Q: A methionine sits in a loop at this site on probable small nuclear ribonucleoprotein G. How does a nanobody fit around it? Each chain is numbered sequentially, without an antibody scheme.

The target: MSKAHPPEVKKYMDKRMMLKLNGGRAVTGILRGFDPFMNVVLDDTVEECKDNTKNNIGMVVIRGNSIVMVEALDRV

The starting nanobody: EVQLVESGGGVVQPGRSLRLSCAASGFTFSDYTMHWVRQAPGKGLEWIGNIWSDGSTMYNPSLKSLVTISRDDSTNTLYLQMNSLRAEDTAIYYCARMRELDPDESGSDGKSYWGKGTLVTVSS

Predicted structure:
């Protein structure tokens, strides 16, 4: 299985991330957990829908196969 | 109606172990990923881990060595085993069926369901 793995992703625990998802959706939130398949748990999550509405959705799981791009928003 | 009821909380001494239970009803428990989350006094939510329908688990890396999540689909029960408890583990512990964002959830809001929580107090 070829993917980002604990050493790289672990550095971003408790950092704010932006994820671009399939279907033109995006979320931002604080990384609280992950697995080898890039499934992640975000907290304080804001979902930007296709129609540009923004929803506060709290703590959610993002399926790894839905993630197109990952970007850390915190500079550390 | 989806209901999640946690139990097993209480006052424990540091260094002890504790197993929490979550009774699930109102949905097909075996089809869903289940989560444990805790909230210490005055703090935000801290995700502990989850267990998928196939029994595989994912844990918060900072808690990974201290906790084990299991499920019994025949009794619709989720468990959290905690070992070597410390004062900082004092929190309300919630079980949850969290919303999952995936490609097949187009235009429809899934909902997250949370129990009322069970208080664990670790006191010296």
């Amino acid at each position: 299985m070829s993917k980002a793995h604990p050493p790289e992703v672990k550095k971003y625990m408790d950092k704010r991330m932006m994820l671009k998802l399939n279907g033109g959706r995006a979320v931002t939130g604080i990384l609280r957990g992950f697995d080898p398949f890039m499934n992640v748990v975000l907290d304080d999550t804001v979902e930007e829908c296709k129609d540009n509405t923004k929803n506060n959705i709290g703590m959610v799981v993002i399926r790894g196969n839905s993630i197109v791009m990952v970007e850390a928003l915190d500079r550390v | 109606e989806v209901q999640l009821v946690e139990s097993g909380g209480g006052v424990v001494q540091p260094g002890r172990s504790l197993r929490l239970s979550c009774a699930a009803s109102g949905f097909t428990f075996s089809d869903y990923t289940m989560h444990w989350v805790r909230q210490a006094p005055g703090k935000g939510l801290e995700w502990i881990g989850n267990i998928w329908s196939d029994g595989s688990t994912m844990y918060n890396p900072s808690l990974k060595s201290l906790v084990t999540i299991s499920r019994d689909d025949s009794t619709n029960t989720l468990y959290l085993q905690m070992n070597s408890l410390r004062a900082e583990d004092t929190a309300i512990y919630y079980c949850a069926r969290m919303r999952e964002l995936d490609p097949d959830e187009s235009g429809s809001d899934g909902k997250s369901y949370w129990g009322k929580g069970t208080l664990v107090t670790v006191s010296s």

A: That is target Met59, which meets the binder's framework residues Val37 and Trp47, plus Met98 of CDR3. The CDR3 backbone also hydrogen-bonds to target Val61, in a strand. All structures and binding changes here are computed, not measured.

Q: Is the binder weaker or stronger with Met58Lys, in CDR2?

A: Weaker, by prediction. Met58 lies against target Phe34 and Asp35, whereas with lysine the binder has no reliable placement. Nearby Asp35 apparently isn't enough to make a positive charge welcome.

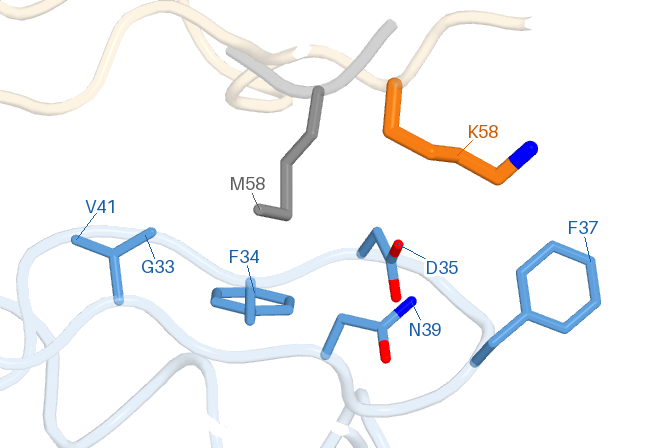
Met58Lys near target Phe34 and Asp35, with the old side chain gray, the new one orange and target residues blue. The close-ups each come from a single predicted structure, whose polar contacts are dashed; the description keeps to bonds found in a majority of the models.

Q: And Met58Arg: better, worse or a tie?

A: Predicted to be worse. Again no dependable pose emerges, so there are no new contacts to compare. A long, charged side chain may be a poor substitute for methionine against target Phe34.

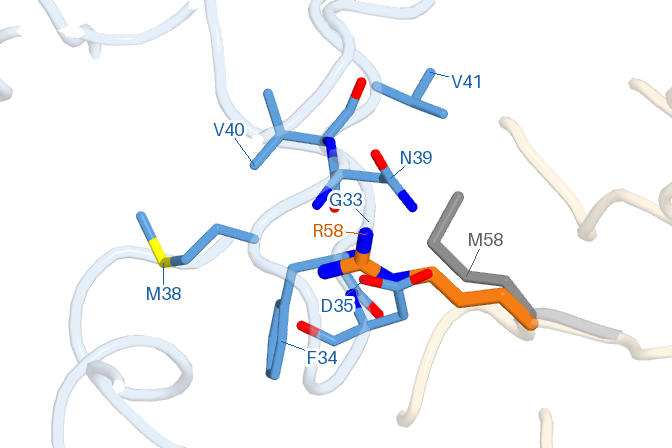
Met58Arg laid onto the earlier pose, beside target Phe34 and Asp35.

Q: Does Arg99Asn, in CDR3, improve binding, or is it a liability?

A: Neither; it's computed to be neutral, so the start remains the working design. Arginine forms a salt bridge with target Glu47 but sits near the like charge of target Arg25. Asparagine gives up both, touches target Val60 and keeps the backbone bond to Val61. Gains and losses may cancel.

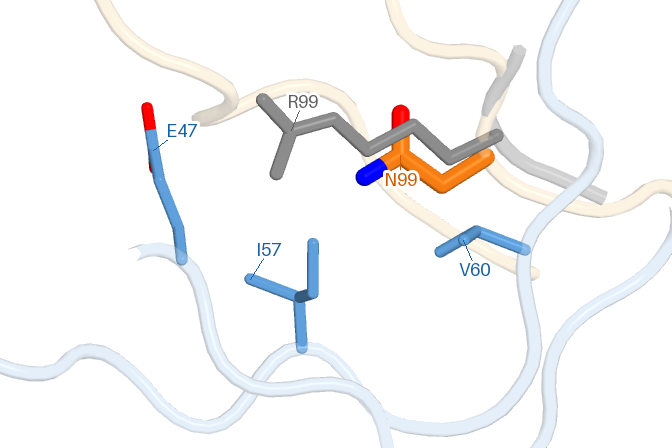
Arg99Asn with target Glu47, Ile57 and Val60.

Q: Weaker or stronger with Met58Thr?

A: Neither, in the prediction, and methionine stays. Threonine still rests on target Phe34 and Asp35 and adds a hydrogen bond to the Phe34 backbone, which may make up for its smaller size.

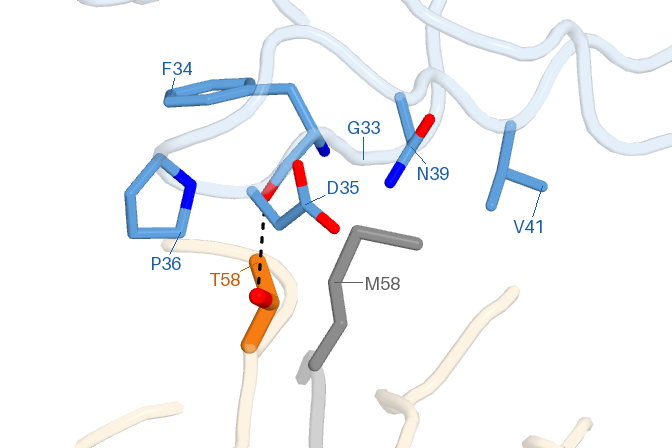
Met58Thr beside target Phe34 and Asp35.

Q: How does the Arg99Ile candidate rate?

A: Better, by prediction, and it becomes the working design. Like asparagine, isoleucine trades arginine's charge interactions for contact with target Val60 while keeping the backbone bond to Val61. Since asparagine only ties, the benefit probably comes from setting a branched hydrocarbon against that valine.

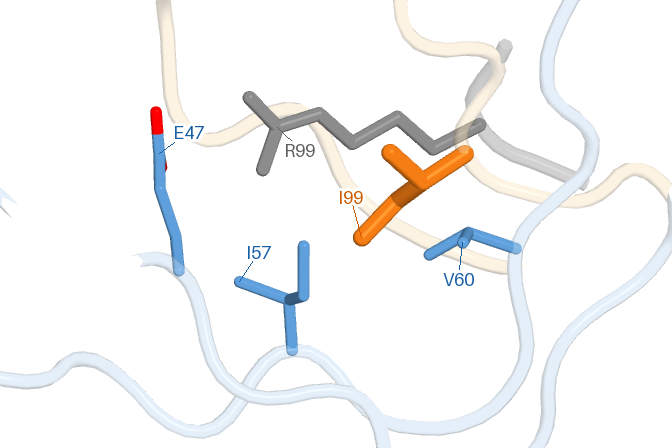
Arg99Ile with target Glu47, Ile57 and Val60.

Q: Does Met98Leu, next door, help or hurt?

A: It improves predicted binding greatly and is carried forward. Both side chains lean on target Met59. Elsewhere, binder Leu101 gains target Val60, and binder Pro103 leaves target Ser66. The less flexible leucine may fit more snugly, but the contacts don't explain so large a gain.

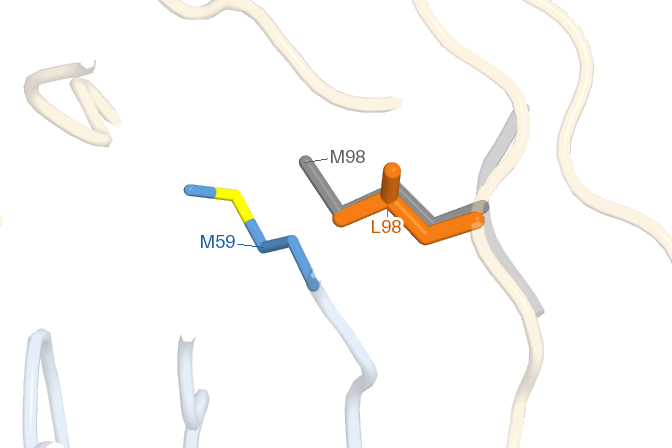
Met98Leu against target Met59.

Q: Is Leu98Phe then stronger or weaker?

A: Weaker, as modelled. The ring reaches target Val60 as well as Met59, but binder Ile99 loses its Val60 contact and its backbone bond to Val61, and binder Glu100 loses its salt bridge with target Arg63. The extra bulk seems to displace its neighbors.

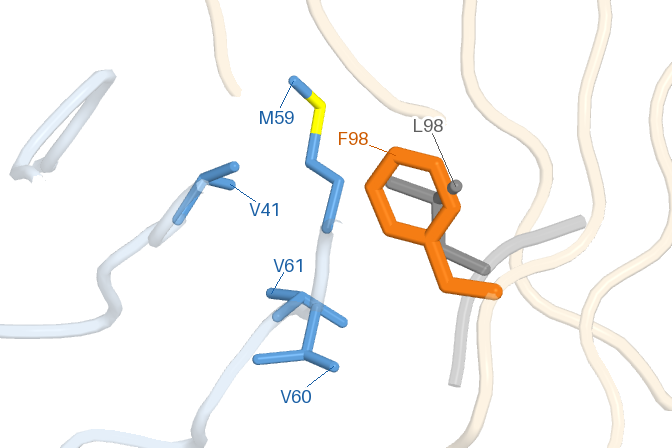
Leu98Phe among target Met59, Val60 and Val61.

Q: Better, worse or a tie for Trp52Phe, in CDR2?

A: A predicted tie, so tryptophan stays. Either ring covers target Asn39, Val61 and Arg63, while other contacts come and go. A smaller aromatic appears to be sufficient.

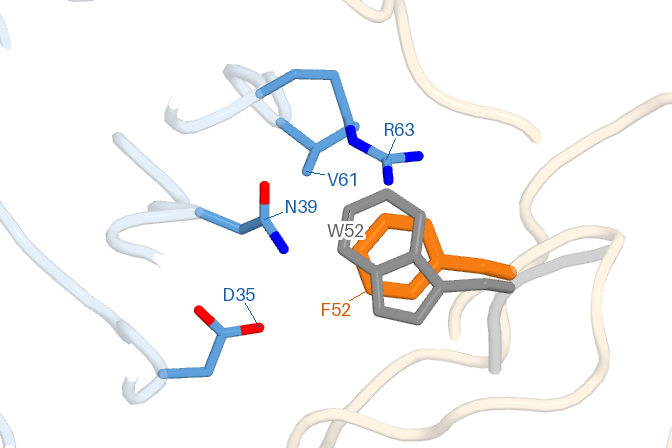
Trp52Phe with target Asn39, Val61 and Arg63.

Q: Is His35Ile, in CDR1, an improvement or a liability?

A: A large liability, by prediction. Histidine sits against target Val61, which isoleucine hardly reaches, and binder Val37 loses target Met59. Shape probably matters more here than being hydrophobic.

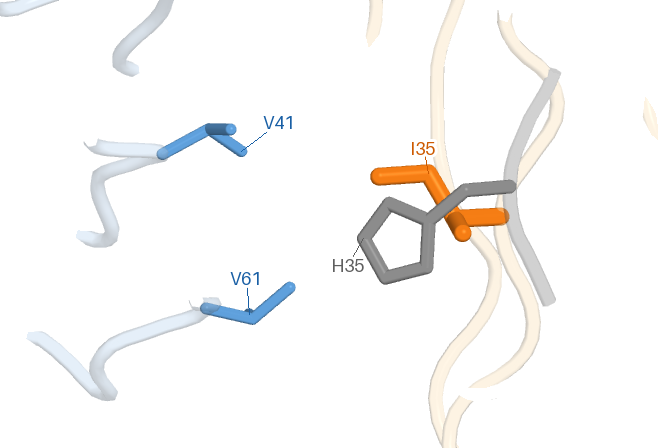
His35Ile near target Val41 and Val61.

Q: Back at binder position 58, is Met58Asn weaker or stronger?

A: Much weaker, as computed. In the working design, methionine spans target Phe34, Asp35 and Asn39; with asparagine, the binder's placement is uncertain. Threonine's earlier tie suggests some polarity is tolerable, but asparagine lacks its methyl group for nonpolar contact.

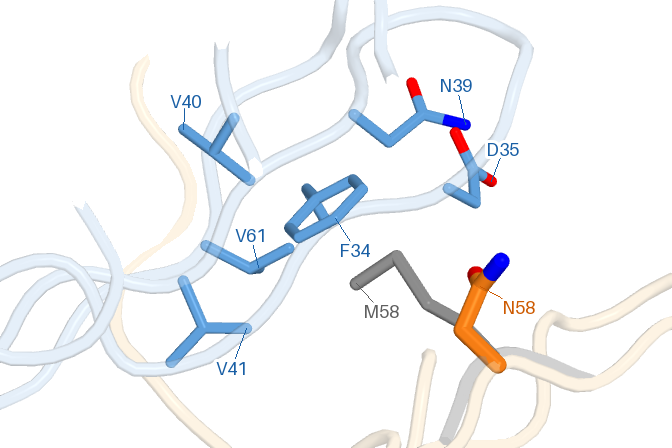
Met58Asn laid onto the earlier pose, near target Phe34, Asp35 and Asn39.

Q: Where does the Met58Gly candidate fall?

A: Far worse, in the prediction. Glycine has no side chain to replace methionine's and makes no lasting target contact. Binder Leu101 also loses target Ile57 and Val60. The patch around target Phe34 seems to need covering.

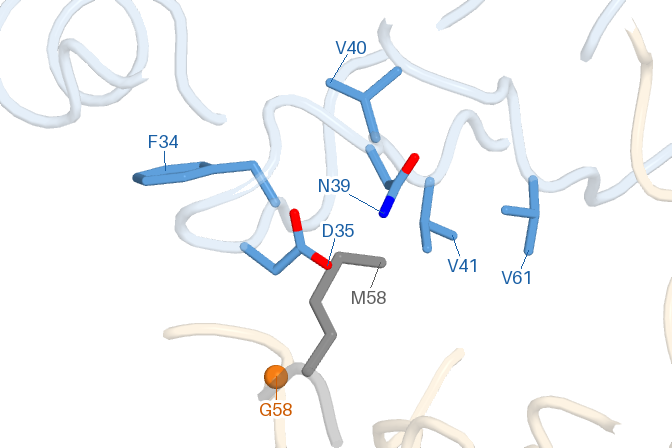
Met58Gly near target Phe34, Asp35 and Asn39.

Q: Does Trp52Leu aid binding or hinder it?

A: It's expected to hinder it severely. Leucine keeps none of tryptophan's contacts with target Asn39, Val61 and Arg63, and binder His35 comes off Val61 too. Given that phenylalanine ties, this spot probably needs a broad, flat ring.

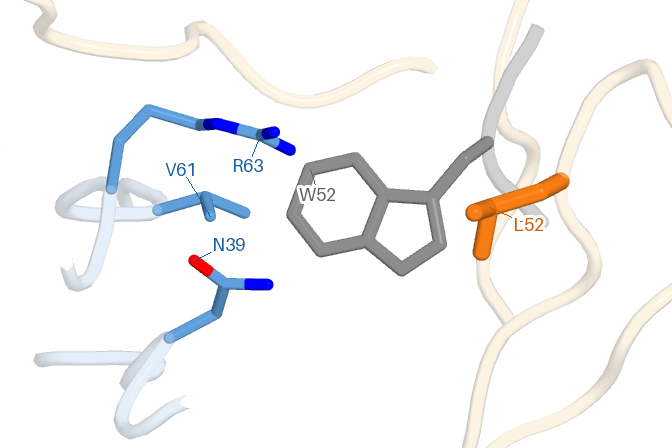
Trp52Leu with target Asn39, Val61 and Arg63.

Q: Stronger or weaker with Ile99Leu?

A: Predicted to be weaker. Both isomers touch target Val60 and hold the backbone bond to Val61, so the local contacts don't explain it. Binder Leu45 loses target Met59 while binder Pro103 gains target Asn22, hinting that the branch point affects how the whole binder sits.

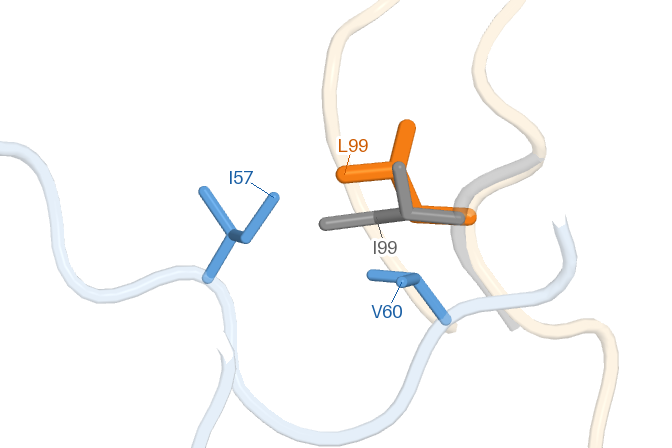
Ile99Leu beside target Ile57 and Val60.

Q: Is the Glu100Ile swap better, worse or a tie?

A: Far worse, as modelled. Isoleucine touches target Val61 and Arg63 but cannot form glutamate's salt bridge with that arginine, and binder Trp52 loses Arg63 as well. The missing charge pair is the likely cost.

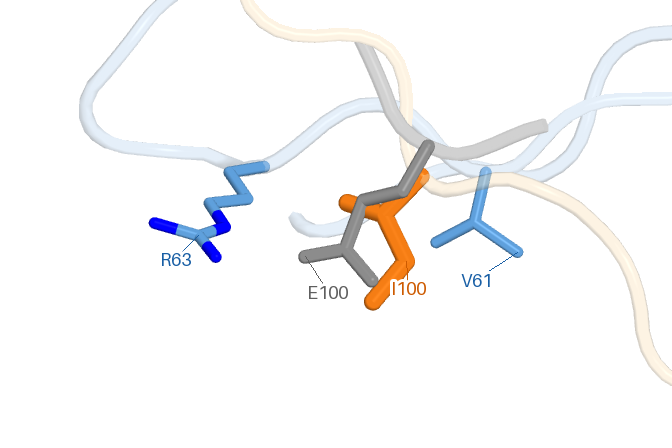
Glu100Ile with target Val61 and Arg63.

Q: Does Asp102Thr, further along CDR3, help or hurt?

A: It improves predicted binding and joins the working design. Aspartate only grazes target Arg25, Arg63 and Ser66. Threonine settles against Arg63 and makes a backbone hydrogen bond to Arg25. Binder Leu101 gains backbone hydrogen bonds with target Arg63 and Ser66, though it leaves Ile57 and Val60. Even between two arginines, fit seems to outweigh negative charge.

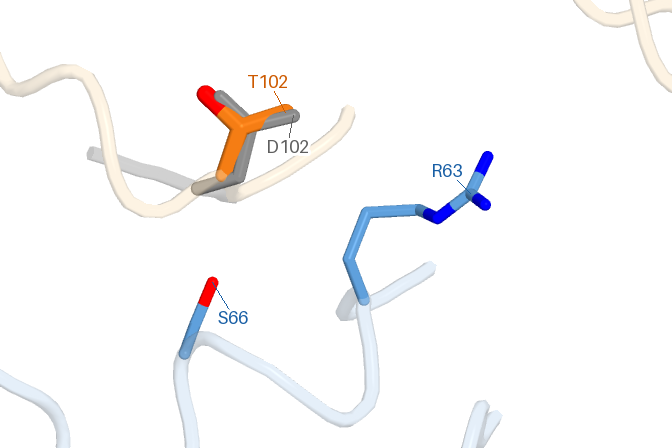
Asp102Thr beside target Arg63 and Ser66.

Q: With that threonine in place, is Trp52Leu weaker or stronger?

A: Again much weaker, by prediction. Leucine finds target Phe37 in place of Asn39, Val61 and Arg63. Binder His35 loses target Val61, and binder Met58 loses target Asp35. The new contact apparently cannot replace the ring.

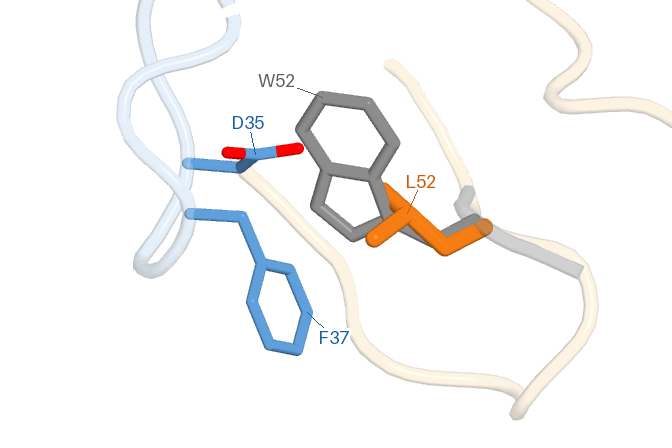
Trp52Leu near target Asp35 and Phe37, with the old binder laid onto the new pose.

Q: Which candidate is best overall?

A: The one carrying Met98Leu, Arg99Ile and Asp102Thr. It is predicted to bind far better than the start, and its interface is modelled with confidence.

Its sequence: EVQLVESGGGVVQPGRSLRLSCAASGFTFSDYTMHWVRQAPGKGLEWIGNIWSDGSTMYNPSLKSLVTISRDDSTNTLYLQMNSLRAEDTAIYYCARLIELTPDESGSDGKSYWGKGTLVTVSS

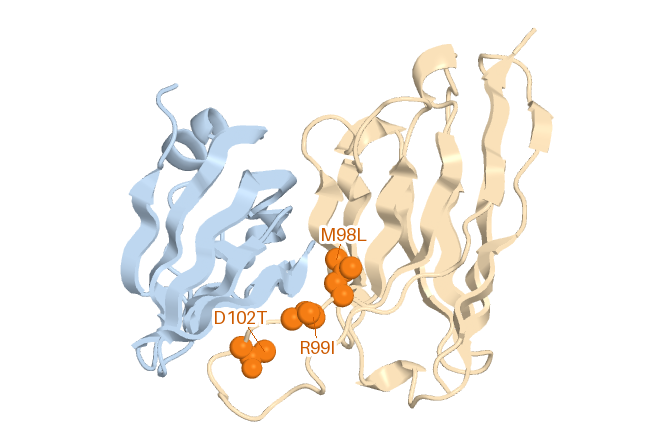
The whole final complex, with the target pale blue, the binder pale orange and the side chains changed from the start as orange spheres.

Q: So what does this target want from a binder?

A: The predictions favor a CDR3 whose backbone pairs with target Val61 and Arg63 through binder Ile99 and Leu101. Along that loop, they favor leucine at 98 against target Met59, isoleucine at 99 against target Val60, glutamate at 100 for the salt bridge with target Arg63, and threonine over aspartate at 102.

Elsewhere on the binder, they favor histidine at 35, an aromatic ring at 52, and methionine or threonine at 58 over target Phe34 and Asp35. Binder Val37 and Trp47 also meet target Met59, though no swap tests them.

The binder changes they disfavor are isoleucine at 35 or 100, leucine at 52 or 99, phenylalanine at 98, and lysine, arginine, asparagine or glycine at 58.